# A minibinder for a Planctomycetota phosphoesterase

The target is a phosphoesterase from Planctomycetota.

Target sequence: MILGILSDSHGDADATSRAVELLRGRGAELFIHCGDLCGTGVLDVLAGLNCRFIWGNCDHPDAAMRKYVRDIGLPLPEGDLTFALDGKAFAVFHGHEDGFHSAVESGRYDYILHGHTHRYADTRVGRTRVINPGALHRARPHTVATLDLSTDKLTVLRIDTGQPI

Starting binder sequence: LMTKADYLQERRDIKEDFVYDMGYLSRQIQRVKDKAGGRGLSEVQKQLIAEIRSEMVWYSESFPDKMEEEKEDFEEDERKRRLQ

Modelled complex:
């Protein structure tokens, strides 16, 4: 299975659409958005995908926004996003949460996916692989990532060229 | 087009975000050290602190570029305004 990982769209629906097309063309089957969507335009791009997301520090989900998410068929985040996939434990944080670094330290997860810093990163802390796909806003370059779980390969992709970093 | 008032507010916002994020990361390093106490850092804790410090270096290095980019955007909007 190949994960498509993106983050920090900051309301840029066009960049998000290009990112989704790039990730899909690279074989992504499950999309993970690590937060800071910042509006319904970005949510609309994610609608119809096999997608999970989390709220970021710039997201302000009121009752109307939560209803919108449910109406377009996306899973509404209700707290931490954790799951198991191919026998691997995942957690998704935006990266601003008080519990983020404790989760990284805990050793409970094989993968932690996050955003917030707008910086591509791929590091290991103990047994945990900590991945930031970069950002679609205020980053040089704008990037996304694929994670191939069968090979454990992460590929960071520029959205302007469609090519690996 | 961005007004001068909008530009000055955006400069304040960029500075406030930088100060907040650096403070947050510094507090996270201190929380890890406090958890270790006087016994020294584990290998996992050393790796975590190294990651946090790497993010802090990146913030410090990128901050001047963000301020300059905002100034350049405002100056371009001023040029466009003069041509109208």
């Amino acid at each position: 299975m190949i994960l498509g990982i993106l983050s920090d769209s900051h309301g840029d629906a066009d960049a998000t659409s290009r990112a989704v097309e790039l990730l899909r063309g690279r074989g992504a089957e499950l999309f993970i958005h690590c937060g800071d969507l910042c509006g319904t335009g970005v949510l609309d791009v994610l609608a119809g995908l096999n997608c999970r997301f989390i709220w970021g520090n710039c997201d302000h989900p009121d009752a109307a926004m939560r209803k919108y998410v449910r109406d377009i068929g996306l899973p509404l985040p209700e707290g931490d996003l954790t799951f198991a996939l191919d026998g691997k434990a995942f957690a998704v944080f935006h990266g601003h949460e008080d519990g983020f670094h404790s989760a990284v330290e805990s050793g409970r997860y094989d993968y932690i996916l996050h955003g917030h810093t707008h910086r591509y990163a791929d590091t290991r802390v103990g047994r945990t692989r900590v991945i930031n796909p970069g950002a679609l806003h205020r980053a040089r370059p704008h990037t996304v990532a694929t994670l191939d779980l069968s090979t454990d390969k992460l590929t960071v992709l520029r959205i302007d060229t469609g090519q690996p970093i | 087009l961005m007004t001068k008032a909008d530009y000055l507010q955006e400069r304040r916002d960029i500075k406030e975000d930088f100060v907040y994020d650096m403070g947050y990361l510094s507090r996270q390093i201190q929380r890890v050290k406090d958890k270790a106490g006087g016994r020294g850092l584990s290998e996992v804790q050393k790796q975590l602190i190294a990651e946090i410090r790497s993010e802090m270096v990146w913030y410090s290095e990128s901050f001047p570029d963000k301020m300059e980019e905002e100034k350049e955007d405002f100056e371009e909007d001023e040029r466009k305004r003069r041509l109208q």

All structures and binding effects described here are computed predictions, and none has been measured.

## The target's His101 and the loop around Thr117

The first variant carries Gln28→His. In the starting design, Gln28 sits on the binder's first helix, where it lies against the target's His101 and hydrogen-bonds to it. The resulting binder is predicted to be far looser than the start, which remains the current lead.

The variant cannot be placed reliably on the target, so there are no new contacts to read. One possibility is that a rigid ring fits poorly beside His101, where an open side chain can adjust.

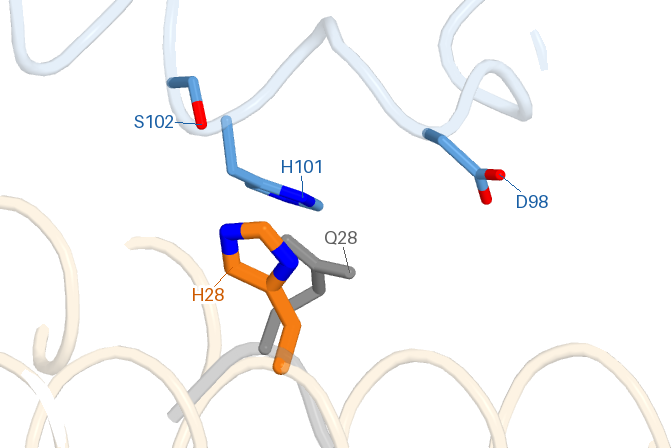
Gln28→His beside target residues Asp98, His101 and Ser102, with the old side chain in gray, the new one in orange and the target's residues in blue. These views use one predicted model apiece and draw its polar contacts as dashes; the text counts only contacts that most of the models share.

On the binder's second helix, Glu55 rests against the target's Thr117 and forms a salt bridge with its Arg119. The Glu55→Tyr variant is assessed here, and its modelled binding is much weaker than that of the current lead.

No dependable bound arrangement emerges. Tyrosine removes the negative charge that suits an arginine and also adds a bulky ring, and either could be responsible.

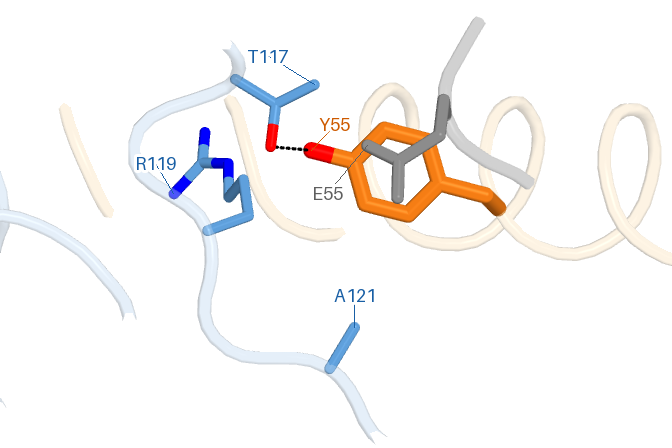
Glu55→Tyr with target residues Thr117, Arg119 and Ala121.

About a turn further along, Trp58→Ala replaces a large ring system that leans on the target's His118 and Arg119. The predicted effect on binding is a large increase, and this variant becomes the current lead.

Ala58 sits against the target's Thr117 and Arg119, and contacts shift elsewhere. The binder's Glu55 gains a hydrogen bond to His101, while its Glu51 meets Val125 and its Glu10 settles against Arg138. In exchange, the binder's Tyr24 loses its packing against His101, and its Gln45 and Ser54 lose hydrogen bonds to Glu105 and Arg119, respectively. A plausible reading is that tryptophan props the helix away from this target loop, whereas a methyl group lets it seat better. A residue can touch the target and still be in the way.

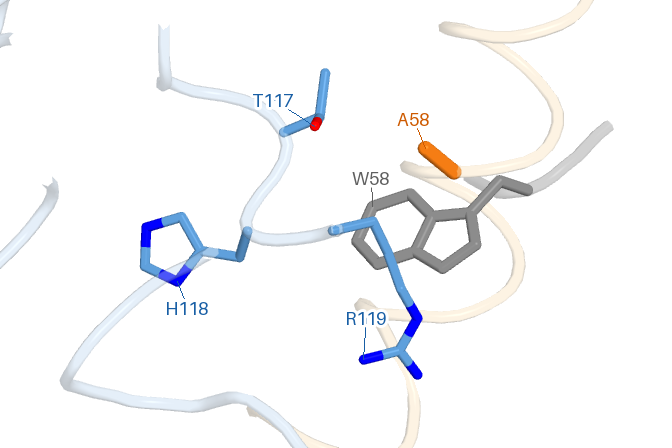
Trp58→Ala with target residues Thr117, His118 and Arg119.

## The target's Arg138 and the His101 helix

Ile14→Lys puts a positive charge on the binder's first helix, where isoleucine only grazes the target's Arg138. The change is predicted to strongly disfavor complex formation, and the current lead keeps Ile14.

The variant's position on the target is uncertain. Repulsion between lysine and arginine is a reasonable guess, since like charges need not be tightly packed to interfere.

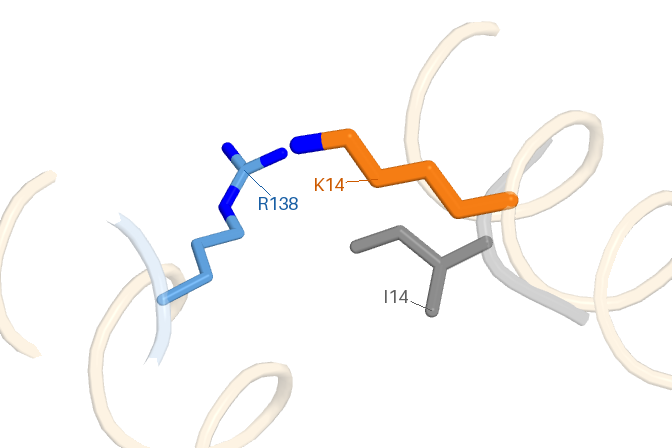
Ile14→Lys near the target's Arg138, with the variant laid onto the earlier design's pose.

Ile52, on the binder's second helix, lies against the target's His101. Should Ile52→Trp be adopted, the target is expected to be held far more weakly than by the current lead, so isoleucine stays.

There is no trustworthy complex to inspect. The binder's Gln28 and Leu48 also gather around His101, which may leave too little room for tryptophan.

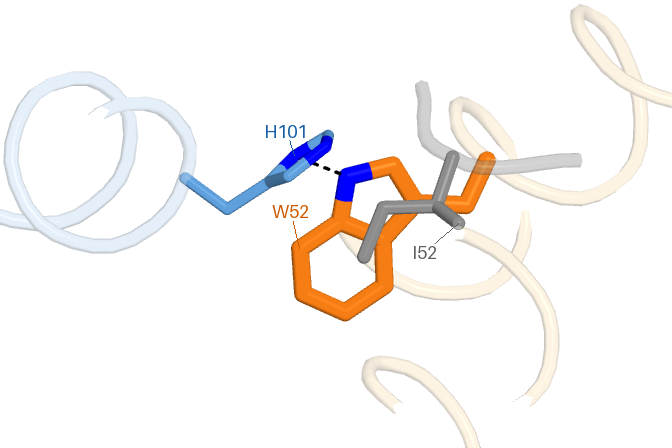
Ile52→Trp beside the target's His101.

Leu48→Ala shortens a side chain on the binder's second helix that spans His101, Val104 and Glu105 on a target helix. This change is expected to lower affinity sharply, and it is not carried forward.

The bound geometry is again unresolved. In this lead, leucine probably provides much of the nonpolar cover around the target's Val104, and alanine is too short to take over.

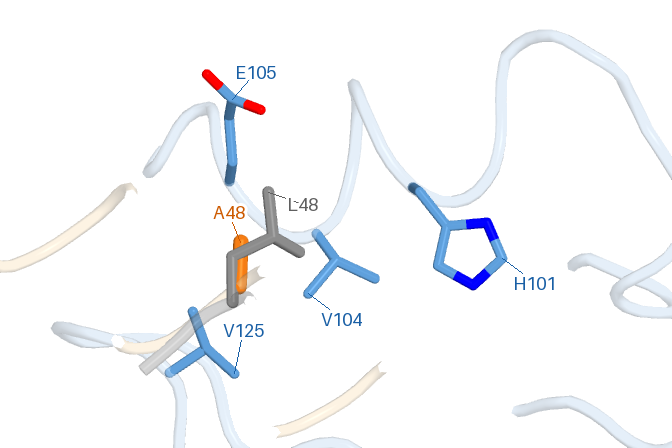
Leu48→Ala with target residues His101, Val104, Glu105 and Val125.

## The target's Arg138 loop and Val125 strand

Next comes Glu68→Gly, further along the binder's second helix, where glutamate lies alongside the target's Arg140. The result is predicted to be a looser binder than the current lead, which keeps Glu68.

Gly68 makes only glancing contact with Arg140. The loss may reflect reduced packing, the removal of a negative charge near an arginine, or glycine's tendency to destabilize helices.

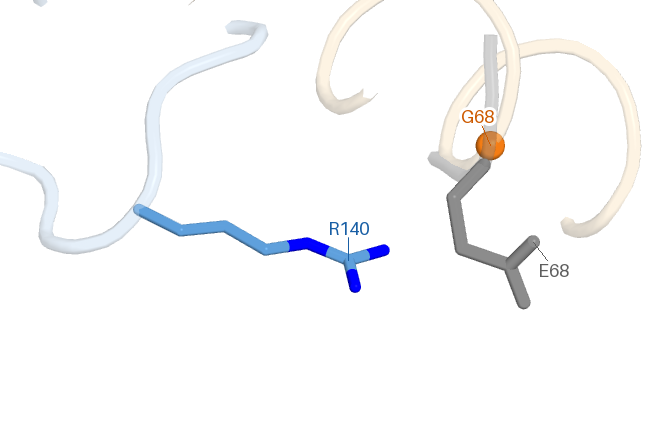
Glu68→Gly beside the target's Arg140.

Near the start of the same helix, the binder's Gln47 touches the target's Val125 and hydrogen-bonds to the backbone of its Gly126. For the Gln47→Trp variant, computed binding is about on par with the current lead, and glutamine is retained.

Trp47 lacks the hydrogen bond but lies across Val125 and Gly126, and the binder's Ser62 picks up contact with the target's His118. The added packing may roughly repay the lost bond.

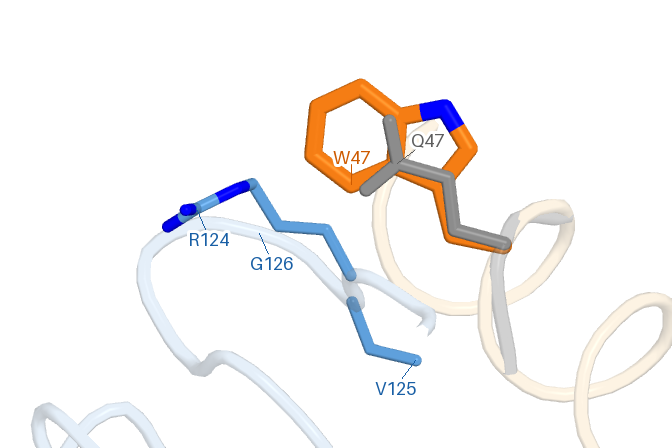
Gln47→Trp with target residues Arg124, Val125 and Gly126.

Glu70→Leu replaces a residue on the binder's second helix that forms a salt bridge with the target's Arg138. The prediction is an increase in binding, so Leu70 joins Ala58 in the current lead.

Leu70 rests against Arg138, which now forms salt bridges with the binder's Glu69 and Asp73 and loses its packing against the binder's Glu10. Arginine has a hydrocarbon stem as well as a charged tip. The gain may come from serving both, with leucine offering nonpolar surface while neighboring acids pair with the charge.

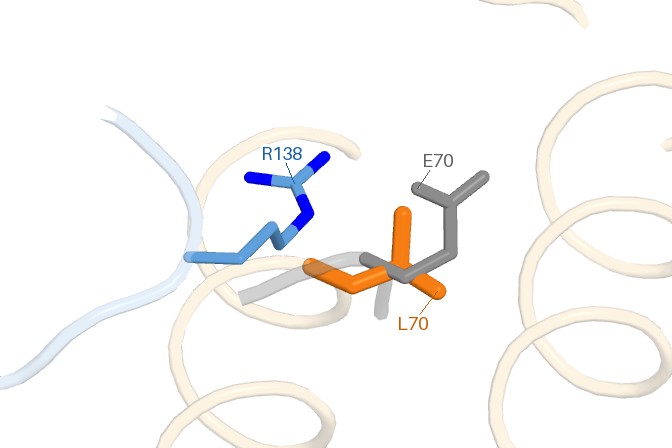
Glu70→Leu beside the target's Arg138.

Gln47→Tyr returns to the binder glutamine that contacts the target's Val125 and the backbone of Gly126. In the prediction, this change heavily disfavors complex formation, and the current lead stands.

Tyr47 keeps neither contact and merely brushes the target's Arg124. A hydrogen bond gained between the binder's Tyr24 and the backbone of the target's Glu97 evidently does not compensate. Since tryptophan is tolerated in the preceding lead, size alone is an unlikely cause. More probably, tyrosine gives up the Gly126 bond without supplying packing in return.

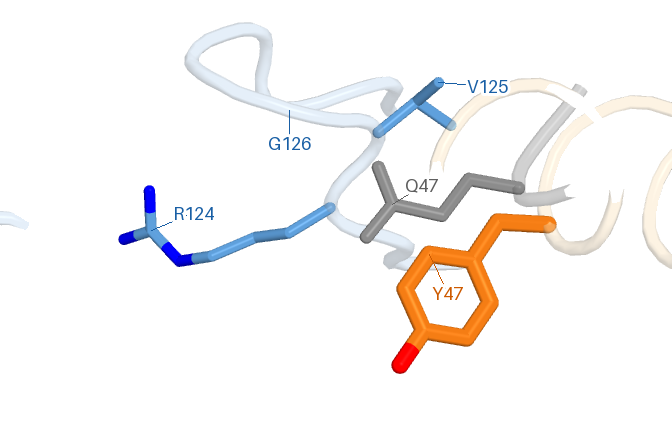
Gln47→Tyr with target residues Arg124, Val125 and Gly126.

## The target's His116 and the surface around Val104

Asp21, on the binder's first helix, hydrogen-bonds to the target's His116. With Asp21→Leu in place, the target is predicted to be held far more weakly, so the current lead keeps aspartate.

The modelling settles on no reliable complex. Leucine is fairly close to aspartate in shape, but its side chain cannot hydrogen-bond, which suggests that His116 needs a polar partner here.

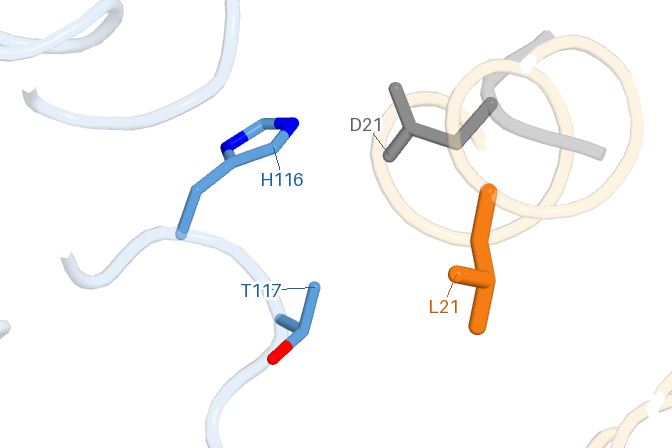
Asp21→Leu with target residues His116 and Thr117.

Glu51→Phe alters a residue on the binder's second helix that hydrogen-bonds to the target's Thr123 and touches its Val125. The change is expected to raise affinity, and Phe51 enters the current lead alongside Ala58 and Leu70.

The ring reaches Phe100, His101 and Val104 on the target's helix, and Thr123, Val125 and Val130 on its strands. The binder's Val44 also gains contact with Glu105, while its Glu55 loses packing against His101. This largely nonpolar patch probably suits an aromatic ring better than a carboxylate, which is costly to take out of water.

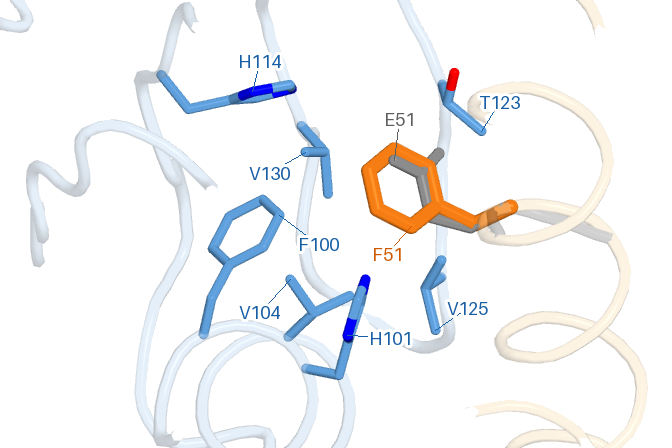
Glu51→Phe among target residues Phe100, His101, Val104, His114, Thr123, Val125 and Val130.

Gln28→Glu adds a charge to the binder residue that lies against the target's His101 and hydrogen-bonds to it. The resulting binder is modelled as about as tight as the current lead, which keeps Gln28.

Glu28 preserves both interactions, and the binder's Glu55 regains packing against His101. Glutamate has nearly the shape of glutamine and can also accept a hydrogen bond, which likely explains the tolerance.

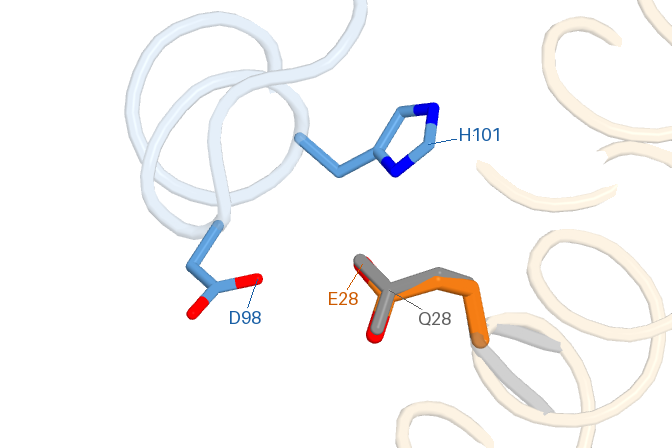
Gln28→Glu with target residues Asp98 and His101.

The Gln28→Leu variant makes that same hydrogen-bonding partner of the target's His101 nonpolar. Its predicted binding is roughly level with the current lead, and it is not carried forward.

Leu28 still touches His101, without the hydrogen bond. The binder's Glu55 gains packing against His101 as its Leu48 loses it, and its Ser62 meets the target's His118. The hydrogen bond thus appears dispensable in this lead. That fits a shape problem for histidine at position 28, although that change belongs to a different background.

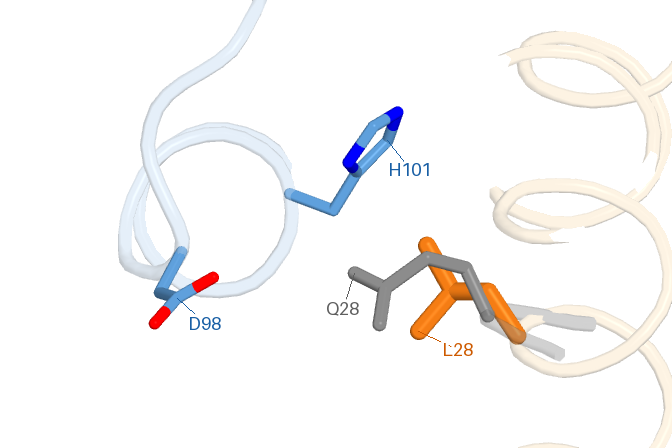
Gln28→Leu with target residues Asp98 and His101.

Leu48→Ser puts a small polar group where the binder's leucine covers the target's His101, Val104 and Glu105. The computed effect on binding is essentially none, and the current lead retains leucine.

Ser48 touches only Glu105. The binder's Gln28 loses its hydrogen bond to His101, while its Glu55 gains packing there. Compare the large predicted penalty for alanine before Phe51 is present: the ring now covers His101 and Val104 and may make leucine less necessary. This remains an inference, because both the replacement and the background differ.

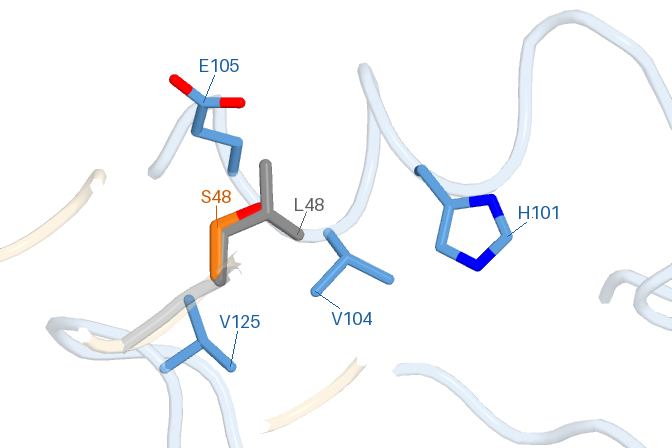
Leu48→Ser with target residues His101, Val104, Glu105 and Val125.

## The target's loop from Arg138 to His142

Glu69, on the binder's second helix, lies against the target's Arg138, forms a salt bridge with it, and hydrogen-bonds to its backbone and to the target's His142. Should Glu69→Leu be adopted, the target is expected to be held about equally tightly, so the current lead is unchanged.

Leu69 trades those polar interactions for packing along the target's Arg138, Ala139 and Arg140. The exchange may be even because water competes for exposed polar bonds, and the binder's Asp73 can still pair with Arg138.

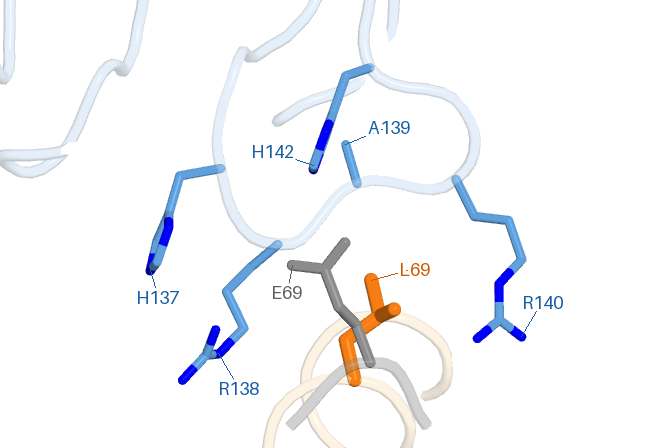
Glu69→Leu with target residues His137, Arg138, Ala139, Arg140 and His142.

## The interface as a whole

The best design of the series combines Trp58→Ala, Glu70→Leu and Glu51→Phe, and is predicted to bind far better than the start.

Final binder sequence: LMTKADYLQERRDIKEDFVYDMGYLSRQIQRVKDKAGGRGLSEVQKQLIAFIRSEMVAYSESFPDKMEELKEDFEEDERKRRLQ

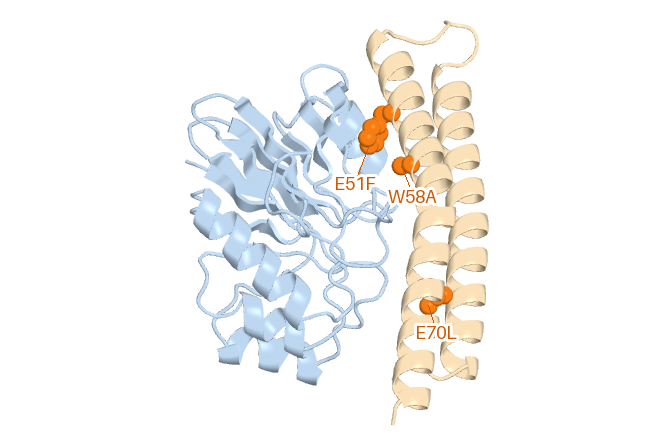
The whole final complex, with the target in pale blue, the binder in pale orange and the side chains that differ from the start as orange spheres.

The predictions favor a binder whose second helix carries most of the interface. It offers a small side chain at position 58 against the target's Thr117 and Arg119, and an aromatic ring at 51 on the nonpolar patch around the target's Val104 and Val125. Facing the target's Arg138 and Arg140, they favor leucine at 70 among acidic neighbors such as Glu68 and Asp73.

They also favor keeping the binder's Asp21 for the target's His116, and its Ile52 and Glu55 for the target's His101, though each is compared with only one alternative. Binder position 47 accepts glutamine or tryptophan, both of which reach the target's Val125. In the final background, glutamate or leucine at 28, serine at 48 and leucine at 69 are each tolerated singly, without predicted gain.

The changes the predictions disfavor in the binder are tryptophan at 52, tyrosine at 47 or 55, lysine at 14, leucine at 21 and glycine at 68. Histidine at 28 and alanine at 48 are also best avoided, at least in designs without Phe51.